Target, aspartate dehydrogenase from Ruminobacter (possibly a single domain of it): MGLFDSLFARRRIKQTPYDPKIEEPVLRIGICTGEKVAGFSNLRNGHFREVMLITSDKELDEFCRRYDVDRKSIKEITAG

Starting antibody Fv: VH: EVQLQQSGPELVKPGASVKVSCKASGYIFSGDLIYWVKQNHGESLEWIAYIIPGSGRIFYNQKFQGKATVTLDKSSSTAFMHLNSLTSEDSAVYYCARYSKDFDFWGQGTLVTVSA VL: QAVVTQESALTTSPGETVTLTCRSSTGADPDDQVFNWVQEKPDHLFSGLIGVNNNRAPGVPARFSGSLTGDKAVLTITGAQTEDEAIYFCALHYNGQDVFGGGTKLTVL

This is the structural model for those sequences.
Amino acid sequence: MGLFDSLFARRRIKQTPYDPKIEEPVLRIGICTGEKVAGFSNLRNGHFREVMLITSDKELDEFCRRYDVDRKSIKEITAG
Amino acid sequence: EVQLQQSGPELVKPGASVKVSCKASGYIFSGDLIYWVKQNHGESLEWIAYIIPGSGRIFYNQKFQGKATVTLDKSSSTAFMHLNSLTSEDSAVYYCARYSKDFDFWGQGTLVTVSA
Amino acid sequence: QAVVTQESALTTSPGETVTLTCRSSTGADPDDQVFNWVQEKPDHLFSGLIGVNNNRAPGVPARFSGSLTGDKAVLTITGAQTEDEAIYFCALHYNGQDVFGGGTKLTVL
Repeated sequence: MGLFDSLFARRRIKQTPYDPKIEEPVLRIGICTGEKVAGFSNLRNGHFREVMLITSDKELDEFCRRYDVDRKSIKEITAG
Repeated sequence: EVQLQQSGPELVKPGASVKVSCKASGYIFSGDLIYWVKQNHGESLEWIAYIIPGSGRIFYNQKFQGKATVTLDKSSSTAFMHLNSLTSEDSAVYYCARYSKDFDFWGQGTLVTVSA
Repeated sequence: QAVVTQESALTTSPGETVTLTCRSSTGADPDDQVFNWVQEKPDHLFSGLIGVNNNRAPGVPARFSGSLTGDKAVLTITGAQTEDEAIYFCALHYNGQDVFGGGTKLTVL
């Protein structure tokens, strides 16, 4: 594998990982609008960092692929 | 009931390889982590790796990269740890453990003895 | 290369309150670290006690509690019981890596 391929692979890994012991994947659903935002909740303080607006199942699959998330592990929450 | 059942003890010669299994039952083998932990002769513990079973994402202790390889069989809810190029320093008890915000369930341990 | 330091041994008596300490060398923000407490009873019987955000693992008696101050995690046993005689390991998770402390042998006399 060439130098550029190695650097590219490291860059892709850097952009996708979350730490499953610090954060958990969450899908936040707006009560009024039904708007879905995928992101991560910090397990210590509950802070939600928004990552991706979800308008379709395909976009949810993209979130899971991009961030290396097991779709079955995503918790749904509602927010006012 | 959650159970982690590990494979039996291994007695091997230096330079050999072993594969330890950890079969999970009693829960959905998906988002909770499976850890591999080495207990050395002085009772000290070292993490080796952990895996998210649903995604297959694996995290290694850098000390064990090249020594340990973790794999998964989702259909049998079984995690595996392969240890290669064994030396006497690899003689230990190896545990799998489930992590769901804590190390709530542990396997019974697998004794690996490397003897000339 | 984080280091986790625990007392090697402590002695207490039934009914007394005992504290076990666990200190990390990271100096990191508390929200970027996770401490866990694990109990080892005779014959390599491991069970989790305290997890993320100091939650007790399922089935753990209320006498076990965890707290966190800076780089120091504390396990408190309020009203120790003879069956609490065990080795207690602290585990730190930081920056994708884990480190176990050396374990504290608790004797209950």

The site is mostly loop. The heavy chain covers target P20 and reaches the acidic D68 and D70, the light chain takes N42 to N45, and both meet around K21. Binder residues are always marked heavy or light, and unmarked ones are the target's. Numbering runs sequentially along each chain. Every structure and binding outcome here is computed rather than measured. Each variant is built on the template, the best design so far.

## Heavy S55R, light D31F

This pair of swaps is likely a wash, so the template stays. In CDR-L1, light D31 has a salt bridge to R44 and a hydrogen bond to N45; phenylalanine instead lies against both and bonds to N42 through its backbone. In CDR-H2, heavy R55 reaches D68, while heavy S30 loses its bond to D70. Gains and losses may cancel.

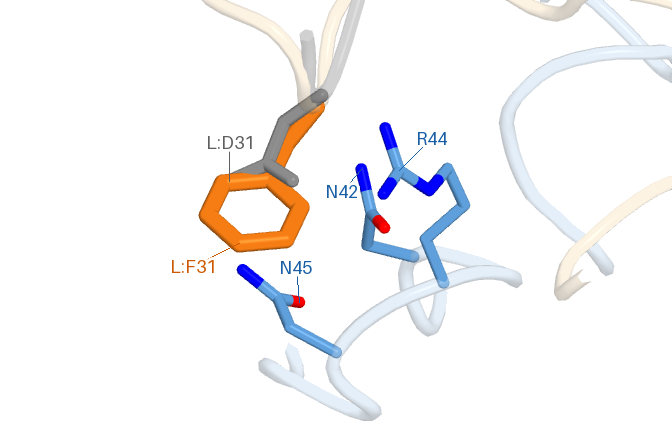
Light D31F with target N42, R44 and N45, showing the old side chain in gray, the new in orange and target residues in blue. Dashes in these pictures mark polar contacts in a single prediction; the text goes by what most predictions agree on, which may be fewer bonds.

## Light V52I

In the light V52I variant, the binder's predicted hold on the target is stronger, and it becomes the template. This CDR-L2 side chain still rests on L43 and R44, and the extra carbon may fit them more snugly. Around R44, light Q33 gains a backbone hydrogen bond and light N53 trades packing for a hydrogen bond.

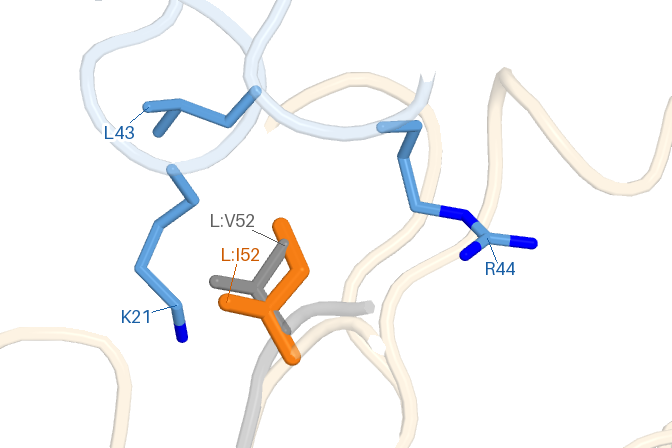
Light V52I with target K21, L43 and R44.

## Light Q33V and N53W

This variant is one to drop, as it is predicted to bind worse. Light V33 keeps the backbone bond to R44. Light W53 still bonds to the L43 backbone but loses asparagine's hydrogen bond to R44, a plausible cost, though the swaps cannot be separated.

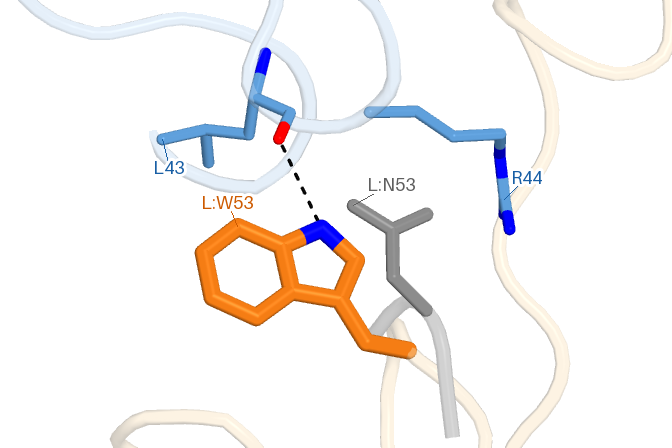
Light N53W with target L43 and R44.

## Heavy G54N and R57S, light I52V

This variant should bind less tightly than the template and is set aside. Heavy N54 gains a hydrogen bond to D70, but heavy S57 offers D68 only a hydrogen bond where arginine makes a salt bridge. Light V52 comes off L43. Either loss could outweigh the gain.

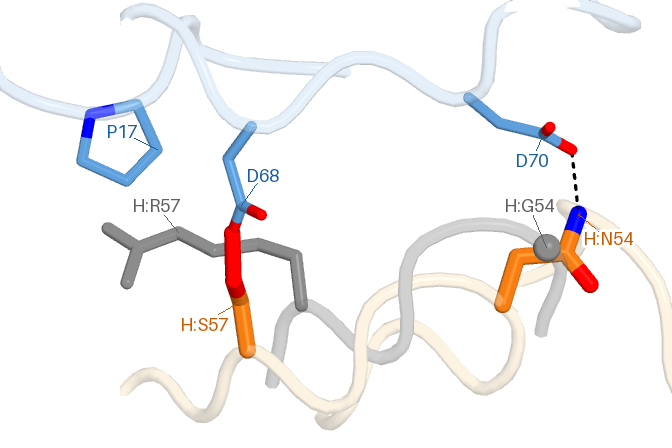
Heavy R57S and G54N with target P17, D68 and D70.

## Heavy L33I, Y50L and S55Y

The predicted consequence of these swaps is greatly weakened binding, and none is kept. In the template, heavy L33 in CDR-H1 sits against P20 and K21, heavy Y50 grazes that loop, and heavy S55 touches D70. The variant cannot be placed reliably on the target, so there are no new contacts to explain the result.

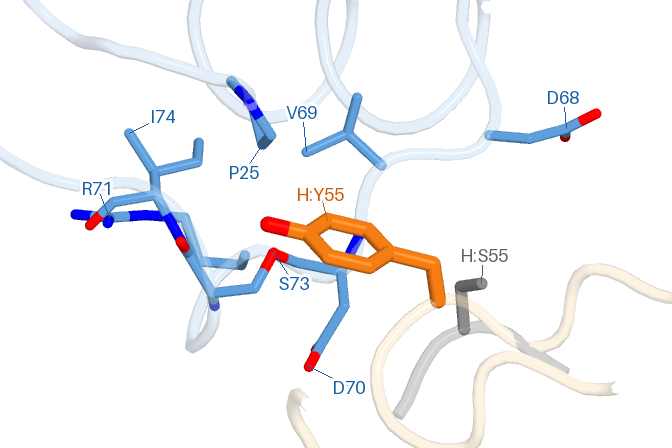
Heavy S55Y, laid onto the template's pose, with target P25, D68 to R71, S73 and I74.

## Heavy S55E, light N53G

These swaps are likely a setback, and the template stands. Heavy E55 gains a hydrogen bond to Y18 but puts a carboxylate beside acidic D70. Light G53 gives up the bonds to R44 and the L43 backbone, and CDR-L1 loosens around R44 and N45. Both repulsion and lost bonds may contribute.

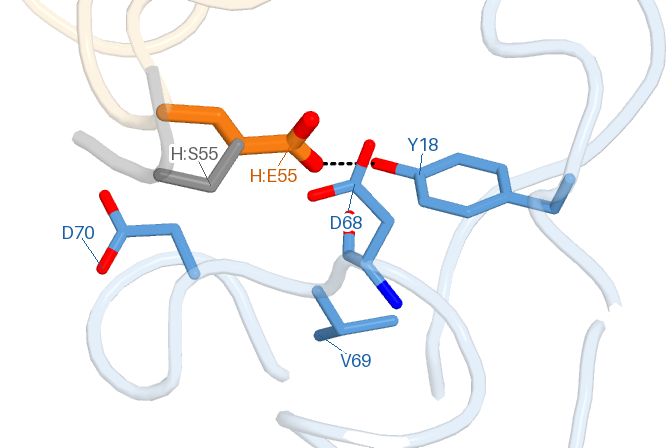
Heavy S55E with target Y18, D68, V69 and D70.

## Heavy Y50W

With heavy Y50W, the modelled hold is essentially unchanged, and the swap is not kept. The larger ring reaches P20, which tyrosine only grazes, but heavy F59 loses that proline. One aromatic contact seems to replace another.

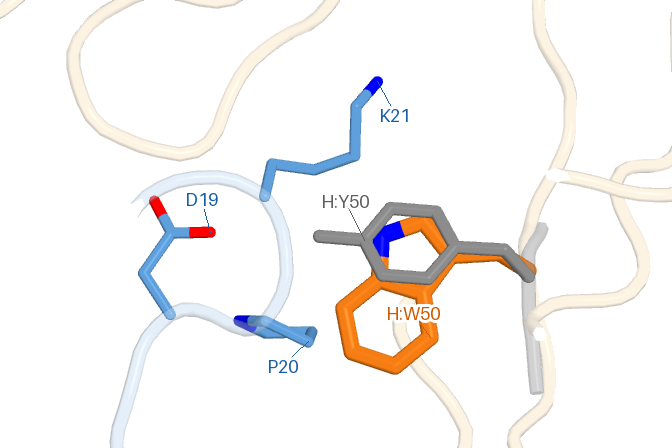
Heavy Y50W with target D19, P20 and K21.

## Light V34I, I52V and N55E

This variant is dropped, with worse binding predicted. Light I34 settles against I22 and R44, but light V52 loses R44, and light D31 no longer packs against R44 or N45. Light position 55 has no lasting contact before or after. Disturbed packing around R44 may be the cost.

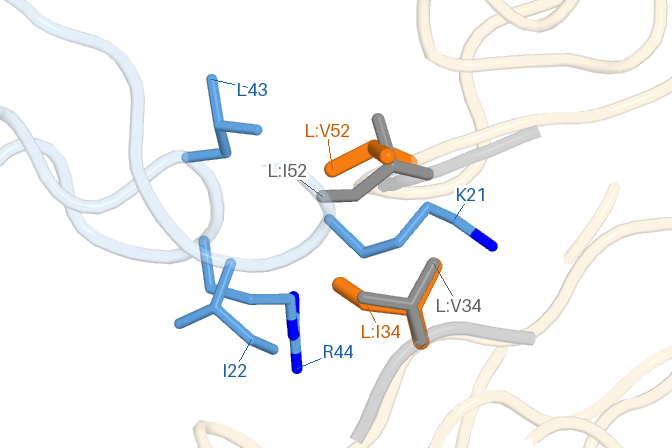
Light V34I and I52V with target K21, I22, L43 and R44.

## Heavy G54S, light D31S and I52M

This variant should bind less tightly than the template, which stays. Light S31 bonds to N42 through its backbone but surrenders the R44 salt bridge and the N45 hydrogen bond. Light M52 keeps L43 and loses R44, while heavy position 54 still only brushes D70. The losses again center on R44, though no single swap can be blamed.

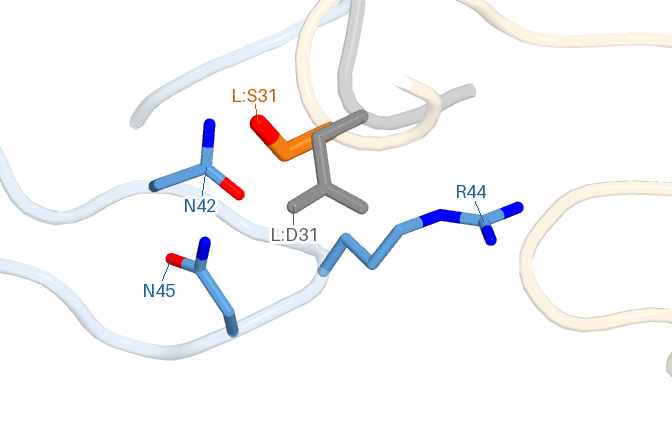
Light D31S with target N42, R44 and N45.

## Heavy S55T, light G96F

The expected consequence of this pair is strengthened binding, and both swaps enter the template. Heavy T55, with its added methyl, extends its contact from D70 to D68 and V69. In CDR-L3, light G96 hardly reaches D19, whereas phenylalanine lies against Y18 and D19 and makes a backbone hydrogen bond to D19. Both plausibly fill unused space, and either could account for the gain.

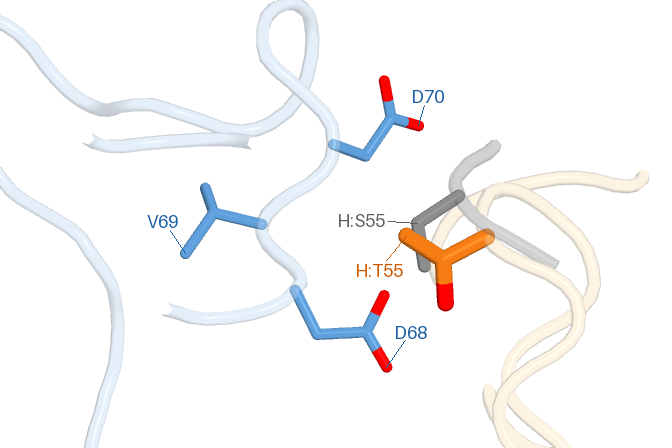
Heavy S55T with target D68, V69 and D70.

## Light P30S, F35V and N95H

These swaps are likely an improvement, and all are carried forward. Their own contacts do not explain it: light position 30 keeps its backbone bond to R44, light 35 has no lasting contact, and light 95 still only skims D19. The effect may be indirect, since light D29 gains a salt bridge to R44 and light N53 a hydrogen bond to the R44 backbone.

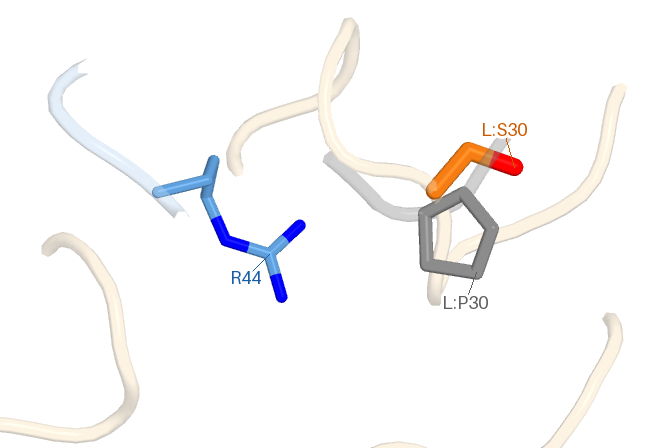
Light P30S with target R44.

## Heavy Y99P

In the heavy Y99P variant, the computed hold is weaker, so tyrosine stays. Its ring, in CDR-H3, lies against K21, and proline makes no lasting contact. Heavy Y35 also loses K21, and heavy Y50 loses the contact it has by now formed with P20. Heavy Y99 appears to help organize this whole patch.

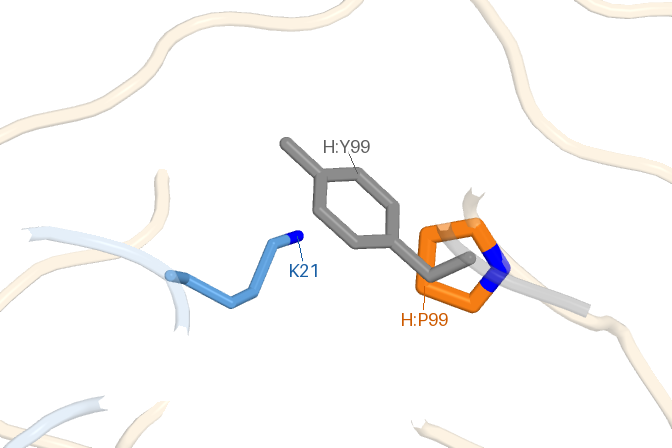
Heavy Y99P with target K21.

## Heavy L33E, Y50L and T55V

This variant is a clear drop, predicted to bind far worse. Heavy E33 keeps K21 but loses P20, and heavy L50 loses P20 too. Heavy V55 touches D68 and D70 just as threonine does. Uncovering the nonpolar proline ring seems the likeliest cause.

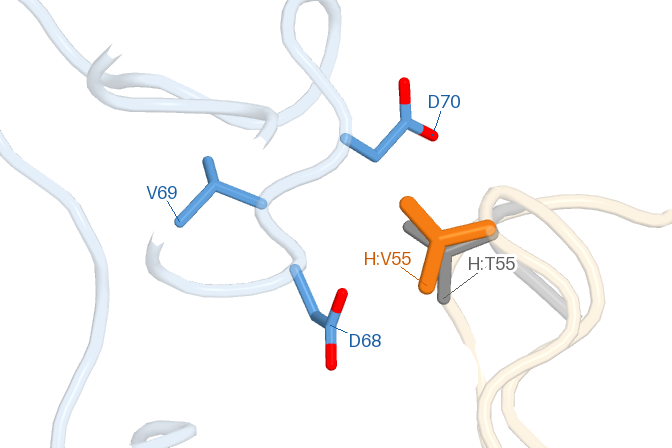
Heavy T55V with target D68, V69 and D70.

## Heavy Y99L and F103Y

This variant should bind far less tightly than the template and is discarded. Heavy L99 still touches K21, while heavy position 103 loses its marginal contact there. As with proline, heavy Y35 comes off K21 and heavy Y50 off P20, and new light-chain contacts do not compensate. Merely touching K21 seems insufficient, though heavy F103Y may share the blame.

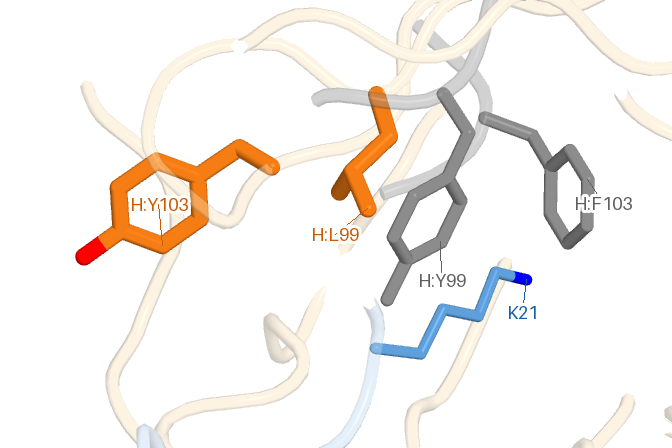
Heavy Y99L and F103Y with target K21.

## Light D31G

The predicted consequence of light D31G is preserved binding, and the template is unchanged. Glycine loses the N45 contacts but keeps the backbone bond to N42. In this template light D29 supplies the R44 salt bridge, which may leave the light D31 side chain little to do.

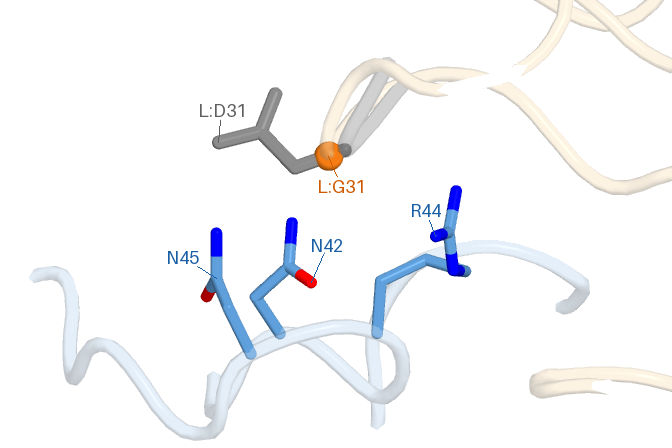
Light D31G with target N42, R44 and N45.

## What the target wants

The best design carries heavy S55T and light P30S, F35V, V52I, N95H and G96F. It is predicted to bind far better than the start, with a confidently modelled interface.

Final design: VH: EVQLQQSGPELVKPGASVKVSCKASGYIFSGDLIYWVKQNHGESLEWIAYIIPGTGRIFYNQKFQGKATVTLDKSSSTAFMHLNSLTSEDSAVYYCARYSKDFDFWGQGTLVTVSA VL: QAVVTQESALTTSPGETVTLTCRSSTGADSDDQVVNWVQEKPDHLFSGLIGINNNRAPGVPARFSGSLTGDKAVLTITGAQTEDEAIYFCALHYHFQDVFGGGTKLTVL

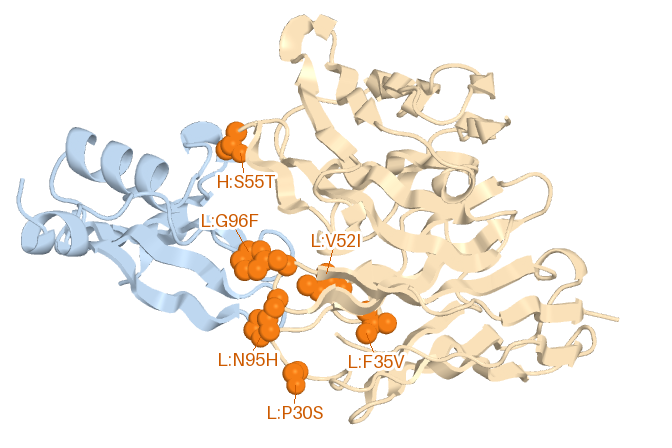
The final complex, with the target in pale blue, the binder in pale orange and side chains that differ from the start as orange spheres.

The predictions favor a hydrophobic and aromatic cradle for P20 and K21, built from heavy L33, Y35, Y50, I52, F59 and Y99, with light D98 pairing with the lysine's charge. Alongside, light H93 and F96 cover D19 and its neighbors.

At L43 and R44 they favor isoleucine at light 52, the only gain traced to a single swap. Polar partners surround it: light N53, acidic light D29 and the CDR-L1 backbone. At D68 and D70, the favored design offers positively charged heavy R57 and compact heavy T55.

Light 31 can do without its side chain in the final design, and heavy 50 accepts tryptophan. The predictions argue against proline at heavy 99. From combined swaps only, they also disfavor leucine there, changing heavy L33 while removing the ring at heavy 50, and giving up heavy R57 or light N53.